User: A phenylalanine, the second of two in a row on a helix, marks the site of interest on the bacterial toxin HigB-1. The binder is a nanobody, numbered sequentially along its chain.

Target: MIQSFADKDSRAFFEGKRVRRLERVAGPLVRKLTQLDEADELRDLASVPGNRLERLHTGEYSIRVNQQMRIVFRWTDEGPSHVKVEDYH

Starting nanobody: EVQLVESGGGLVQPGGSLRLSCAASGGTISSYIIGWFRQAPGKEREFVAAILASSGSTAYADSVKGRFTISADNSKNTAYLQMNSLKPEDTAVYYCAKGLAGFGDDWGQGTLVTVSS

How should I read the outcomes?

Expert: Every structure and effect is computed, and none is confirmed by experiment. Each trial mutates the nanobody and is compared with the parent sequence, the best design so far. The starting nanobody has no reliable predicted pose.

User: Would L to D at position 52 be expected to raise or lower binding?

Expert: It is predicted to lower it. This puts a charge in place of a hydrophobic CDR2 side chain, but neither version docks convincingly, so contacts cannot explain the loss.

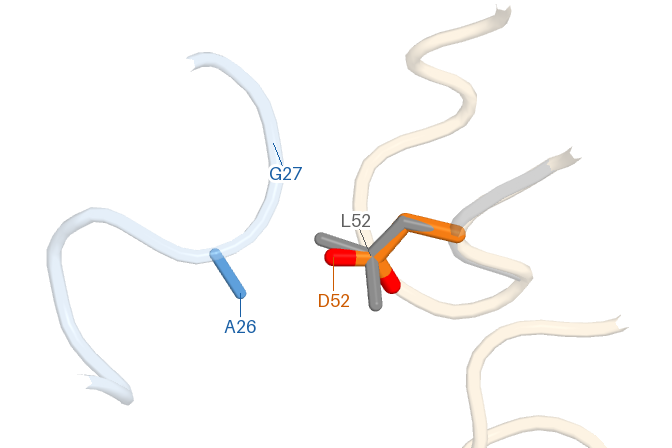
L to D at position 52 near target A26 and G27, with the old binder laid onto the new pose (old side chain gray, new orange, target blue). Here and below, any dashes link polar atoms that lie close in one sampled model; the description keeps to bonds found in a majority of the models.

User: How does predicted affinity respond to S to E at position 31, A to G at 53 and G to R at 102 together?

Expert: Predicted affinity increases greatly, and this becomes the parent sequence. A credible pose appears, with R102 in CDR3 forming salt bridges to target D37 and E38 and hydrogen bonding to the D37 backbone. E31 in CDR1 only grazes target G16 and R18, and G53 makes no consistent contact. Arginine suits the acidic patch, though this trial cannot apportion credit.

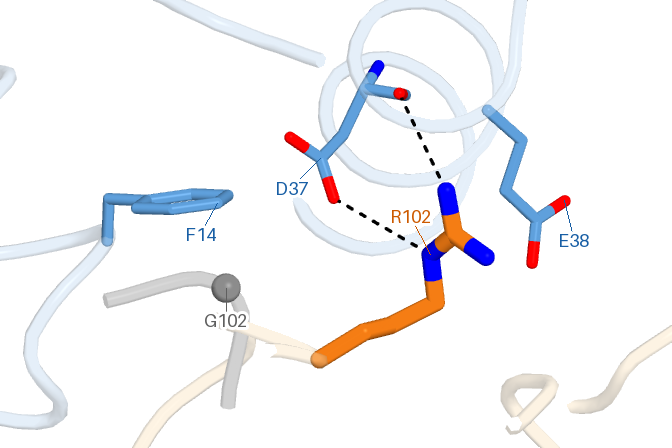
G to R at position 102, with target F14, D37 and E38.

User: Is the nanobody expected to bind better or worse after R to L at position 102?

Expert: Much worse, the prediction says. Leucine can form neither the salt bridges nor the side-chain hydrogen bond, and the pose becomes unreliable. The arginine appears to be an anchor.

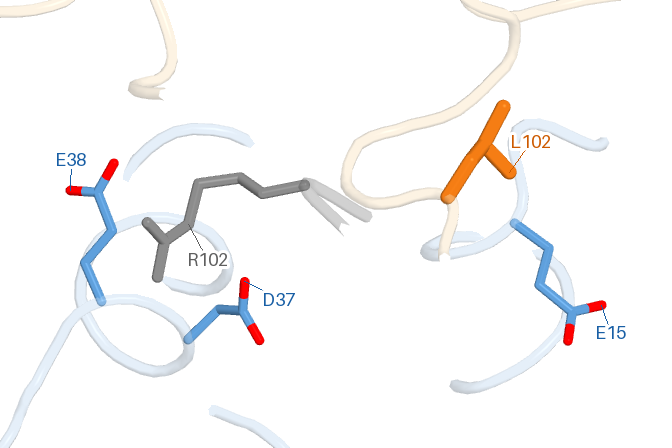
R to L at position 102, laid onto the earlier design's pose, with target E15, D37 and E38.

User: Suppose G to L goes in at position 99. Is that an upgrade?

Expert: No, a large predicted downgrade. G99 in CDR3 lightly brushes target F14, E15 and G16, and with leucine no dependable pose remains. There may be no room for a side chain.

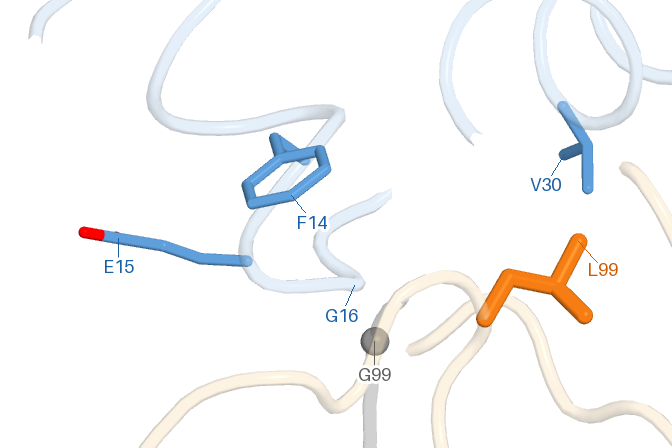
G to L at position 99, with target F14, E15, G16 and V30.

User: Is A to L at position 59 predicted to be affinity-enhancing, affinity-reducing or neutral?

Expert: Strongly affinity-reducing, as modelled. A59 in CDR2 rests against target V30, while the leucine variant finds no settled pose. A methyl group probably fills the available space.

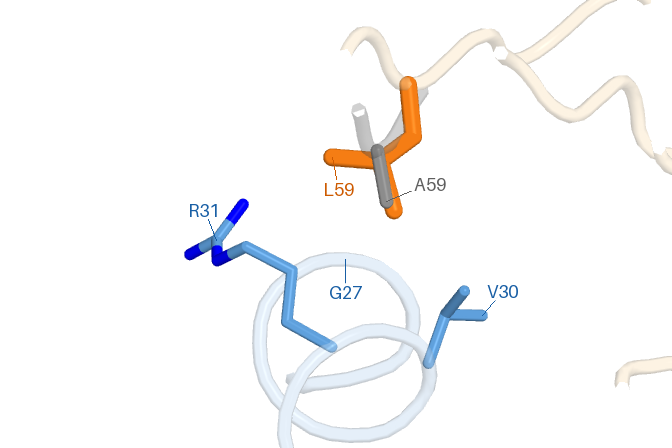
A to L at position 59, with target G27, V30 and R31.

User: Does combining A to I at position 50, G to S at 99 and F to L at 103 damage predicted binding?

Expert: It does; predicted binding suffers badly. In the parent sequence, A50 just reaches target V30, G99 skims the stretch from F14 to G16, and F103 lies against target M1. The variant has no trustworthy pose, and no single mutation can be blamed.

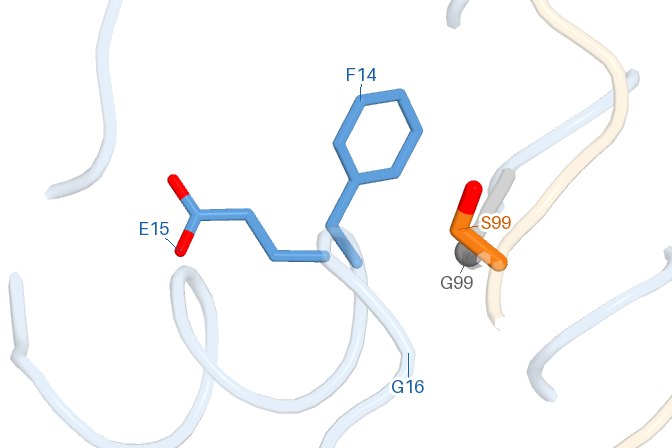
G to S at position 99, with target F14, E15 and G16.

User: Would F to L at position 103 alone be expected to raise or lower binding?

Expert: Neither; predicted binding is about the same, and the parent sequence stays. Both side chains contact target M1, so this CDR3 position seems not to need a ring. That points suspicion at the previous trial's other two mutations.

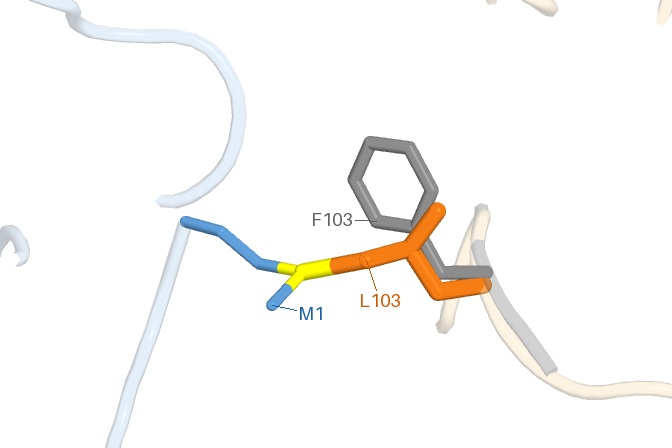
F to L at position 103, with target M1.

User: What is the effect of L to S at position 52?

Expert: Computed affinity decreases. Leucine sits against target A26, which the short, polar serine hardly reaches, and the nanobody's R102 also loses some contact with target D37 and E38. Hydrophobic bulk here seems to help seat the binder.

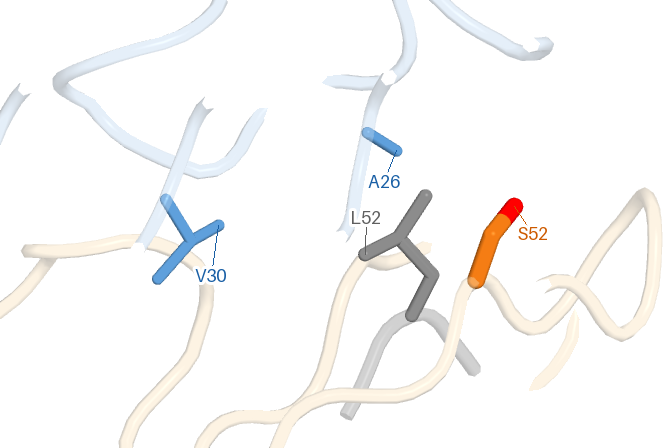
L to S at position 52, with target A26 and V30.

User: Better or worse after I to Y at position 33?

Expert: Far worse, by prediction. I33 in CDR1 nestles against target F13 and G16, with a backbone hydrogen bond to G16. Tyrosine keeps these, reaches V30 and hydrogen bonds to the F13 backbone. However, the nanobody's F47 loses target T34 and its S54 loses target R18, so the ring may shift the fit.

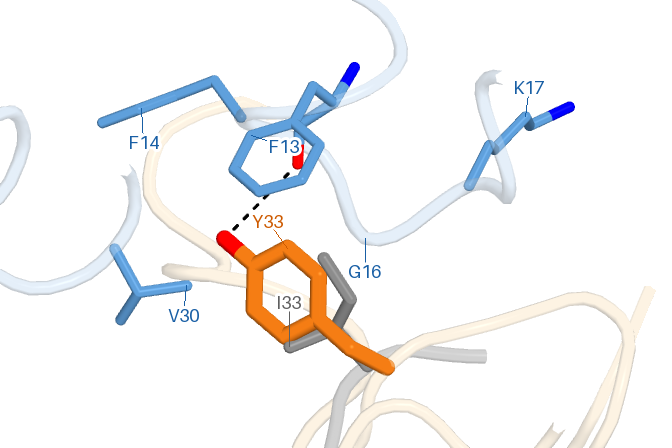
I to Y at position 33, with target F13, F14, G16, K17 and V30.

User: Would L to F at position 100 be an upgrade?

Expert: No, a predicted downgrade. L100 in CDR3 fits among target F13, F14, V30 and L33, with a backbone hydrogen bond to F14. Phenylalanine keeps that bond but trades F13 for T34, and the nanobody's A59 comes off target V30. Leucine's shape apparently matches this hydrophobic pocket better.

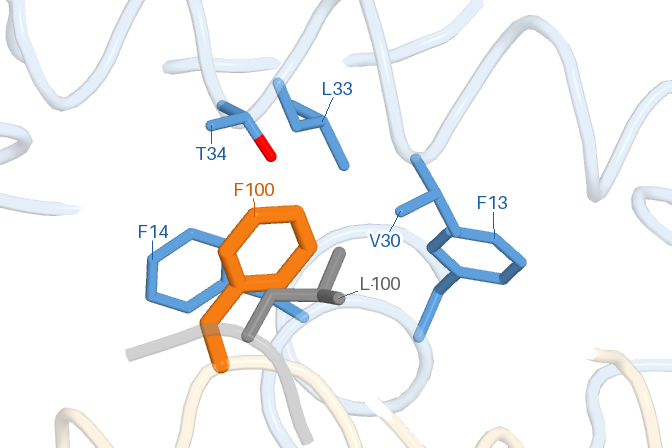
L to F at position 100, with target F13, F14, V30, L33 and T34.

User: How would you categorise A to I at position 59?

Expert: Sharply affinity-reducing in the model. Alanine's contact with target V30 gives way to an uncertain pose, as with leucine, which supports a size limit.

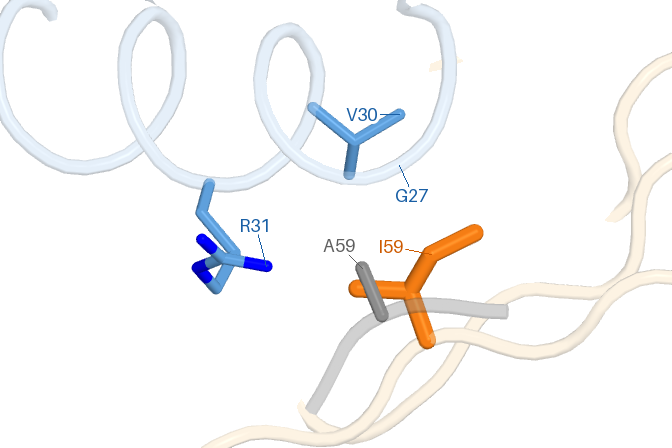
A to I at position 59, with target G27, V30 and R31.

User: Does F to R at position 103 damage modelled binding?

Expert: It doesn't; predicted binding improves greatly, making this the parent sequence. Arginine keeps the contact with target M1, while the nanobody's R102 now also touches M1 and its L100 reaches target T34. CDR3 may be settling more snugly, though these changes only partly explain so large a gain.

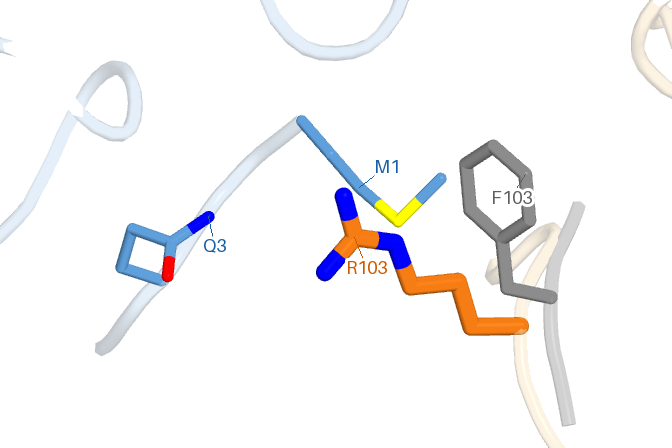
F to R at position 103, with target M1 and Q3.

User: Is I to F at position 33 predicted to raise or lower binding?

Expert: It is expected to lower it substantially. Phenylalanine retains isoleucine's contacts with target F13 and G16, including the backbone hydrogen bond, so the contacts leave the drop unexplained.

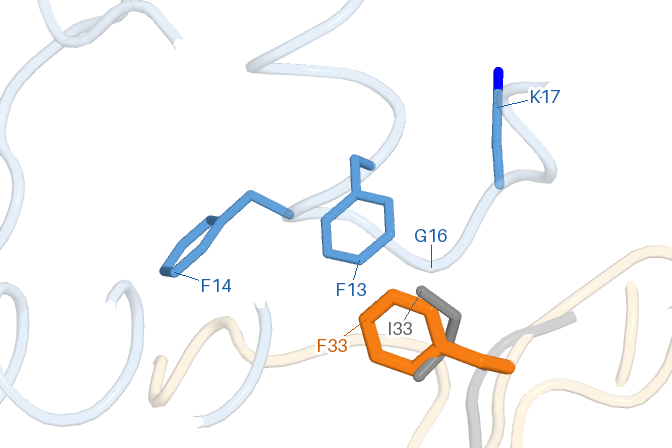
I to F at position 33, with target F13, F14, G16 and K17.

User: What does I to Y at position 33 do to computed affinity in this parent sequence?

Expert: Modelled affinity falls steeply. Contacts with target F13 and G16 survive, but the nanobody's F47 loses a hydrogen bond to target E38, and its K98 and L100 come away from target G16 and T34. Again, the ring may unsettle the wider interface.

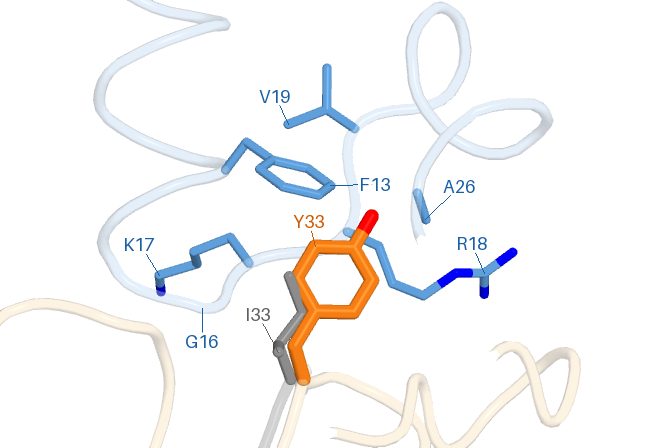
I to Y at position 33, with target F13, G16, K17, R18, V19 and A26.

User: Is predicted binding better or worse after R to F at position 102?

Expert: Much worse, the model suggests. Arginine contacts target M1 and E38 and forms a salt bridge and hydrogen bond with D37, which phenylalanine merely grazes. The nanobody's R103 takes over a salt bridge to D37, evidently without compensating.

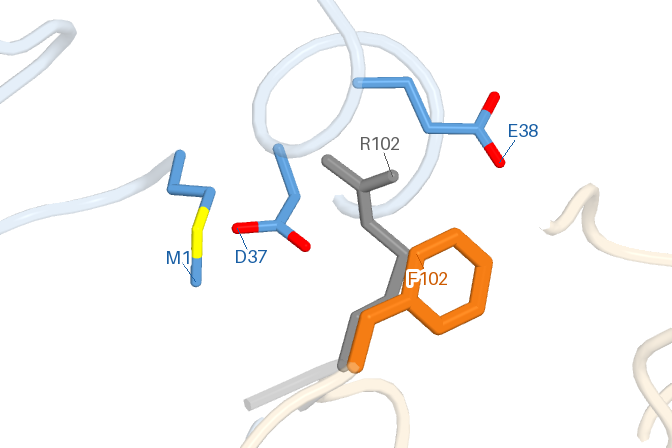
R to F at position 102, with target M1, D37 and E38.

User: Suppose A to S goes in at position 101. An upgrade?

Expert: Yes, a predicted upgrade, and it is carried forward. Both small side chains sit against target F14. The hydroxyl might steady CDR3, but no new contact accounts for the gain.

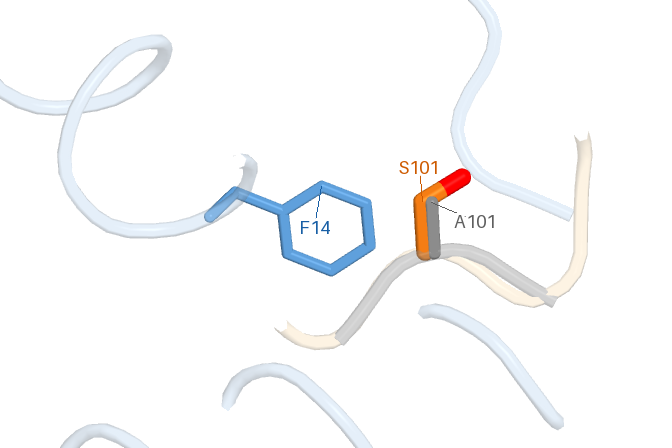
A to S at position 101, with target F14.

User: With that serine in place, how would you categorise I to F at position 33?

Expert: Affinity-reducing, as computed, though less severely than before. Contacts with target F13 and G16 are unchanged and offer no explanation, but both rings tried here consistently trail isoleucine.

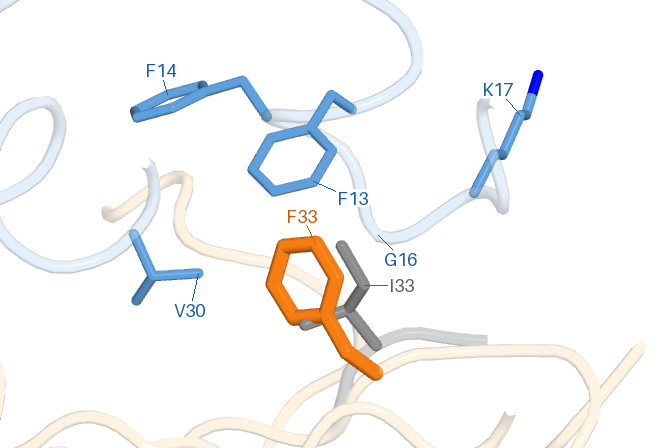
I to F at position 33, with target F13, F14, G16, K17 and V30.

User: Is G to A at position 99 expected to damage binding?

Expert: It is; predicted binding suffers heavily. Where glycine skims target F14, E15 and G16, alanine presses on E15, and the nanobody's L100 loses target T34. Even a methyl group may crowd the loop, or the backbone may need glycine's flexibility.

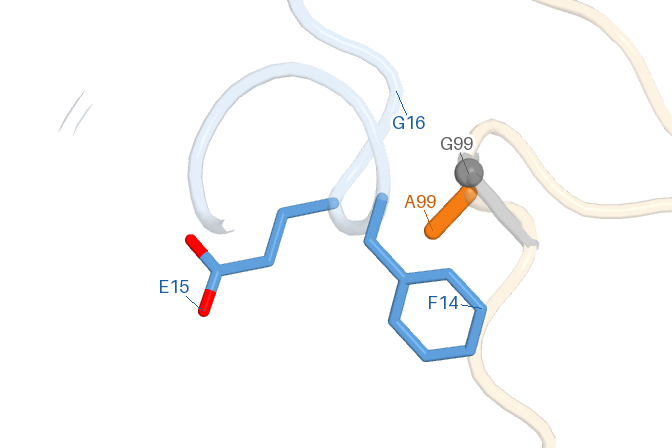
G to A at position 99, with target F14, E15 and G16.

User: Which design comes out best?

Expert: The one carrying S to E at position 31, A to G at 53, A to S at 101, G to R at 102 and F to R at 103. Its interface is modelled with confidence, and its predicted binding is far better than the start's.

Final nanobody: EVQLVESGGGLVQPGGSLRLSCAASGGTISEYIIGWFRQAPGKEREFVAAILGSSGSTAYADSVKGRFTISADNSKNTAYLQMNSLKPEDTAVYYCAKGLSRRGDDWGQGTLVTVSS

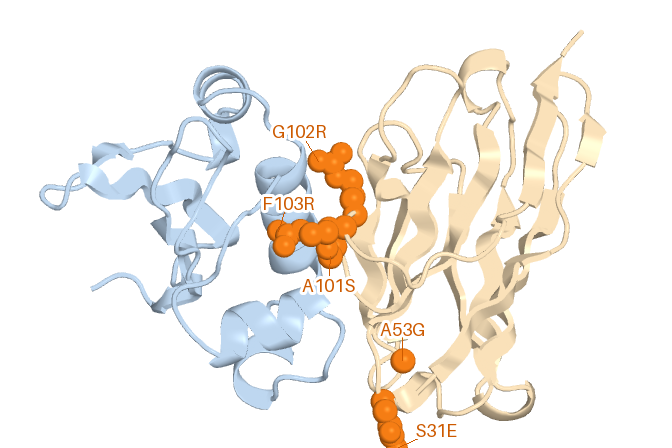
The final complex, with the target pale blue, the binder pale orange and side chains that differ from the start as orange spheres.

User: What does this target want from a binder?

Expert: The predictions favor a CDR3 that serves both a hydrophobic pocket and an acidic patch. Binder L100 fills the pocket around target F13, F14, V30 and L33, flanked by glycine at 99 and a small serine at 101. R102 pairs with target D37, and R103 lies against target M1, hydrogen bonding to the I2 backbone in the final model.

Around that loop, they favor isoleucine at 33 against target F13 and G16, leucine at 52 against A26, and alanine at 59 against G27 and V30. Framework F47 on target V30 and T34, and S54 on target R18, also contribute contacts but are untested.

The predictions disfavor rings at binder positions 33 and 100, larger side chains at 59 and 99, short polar or acidic ones at 52, and hydrophobic replacements for R102.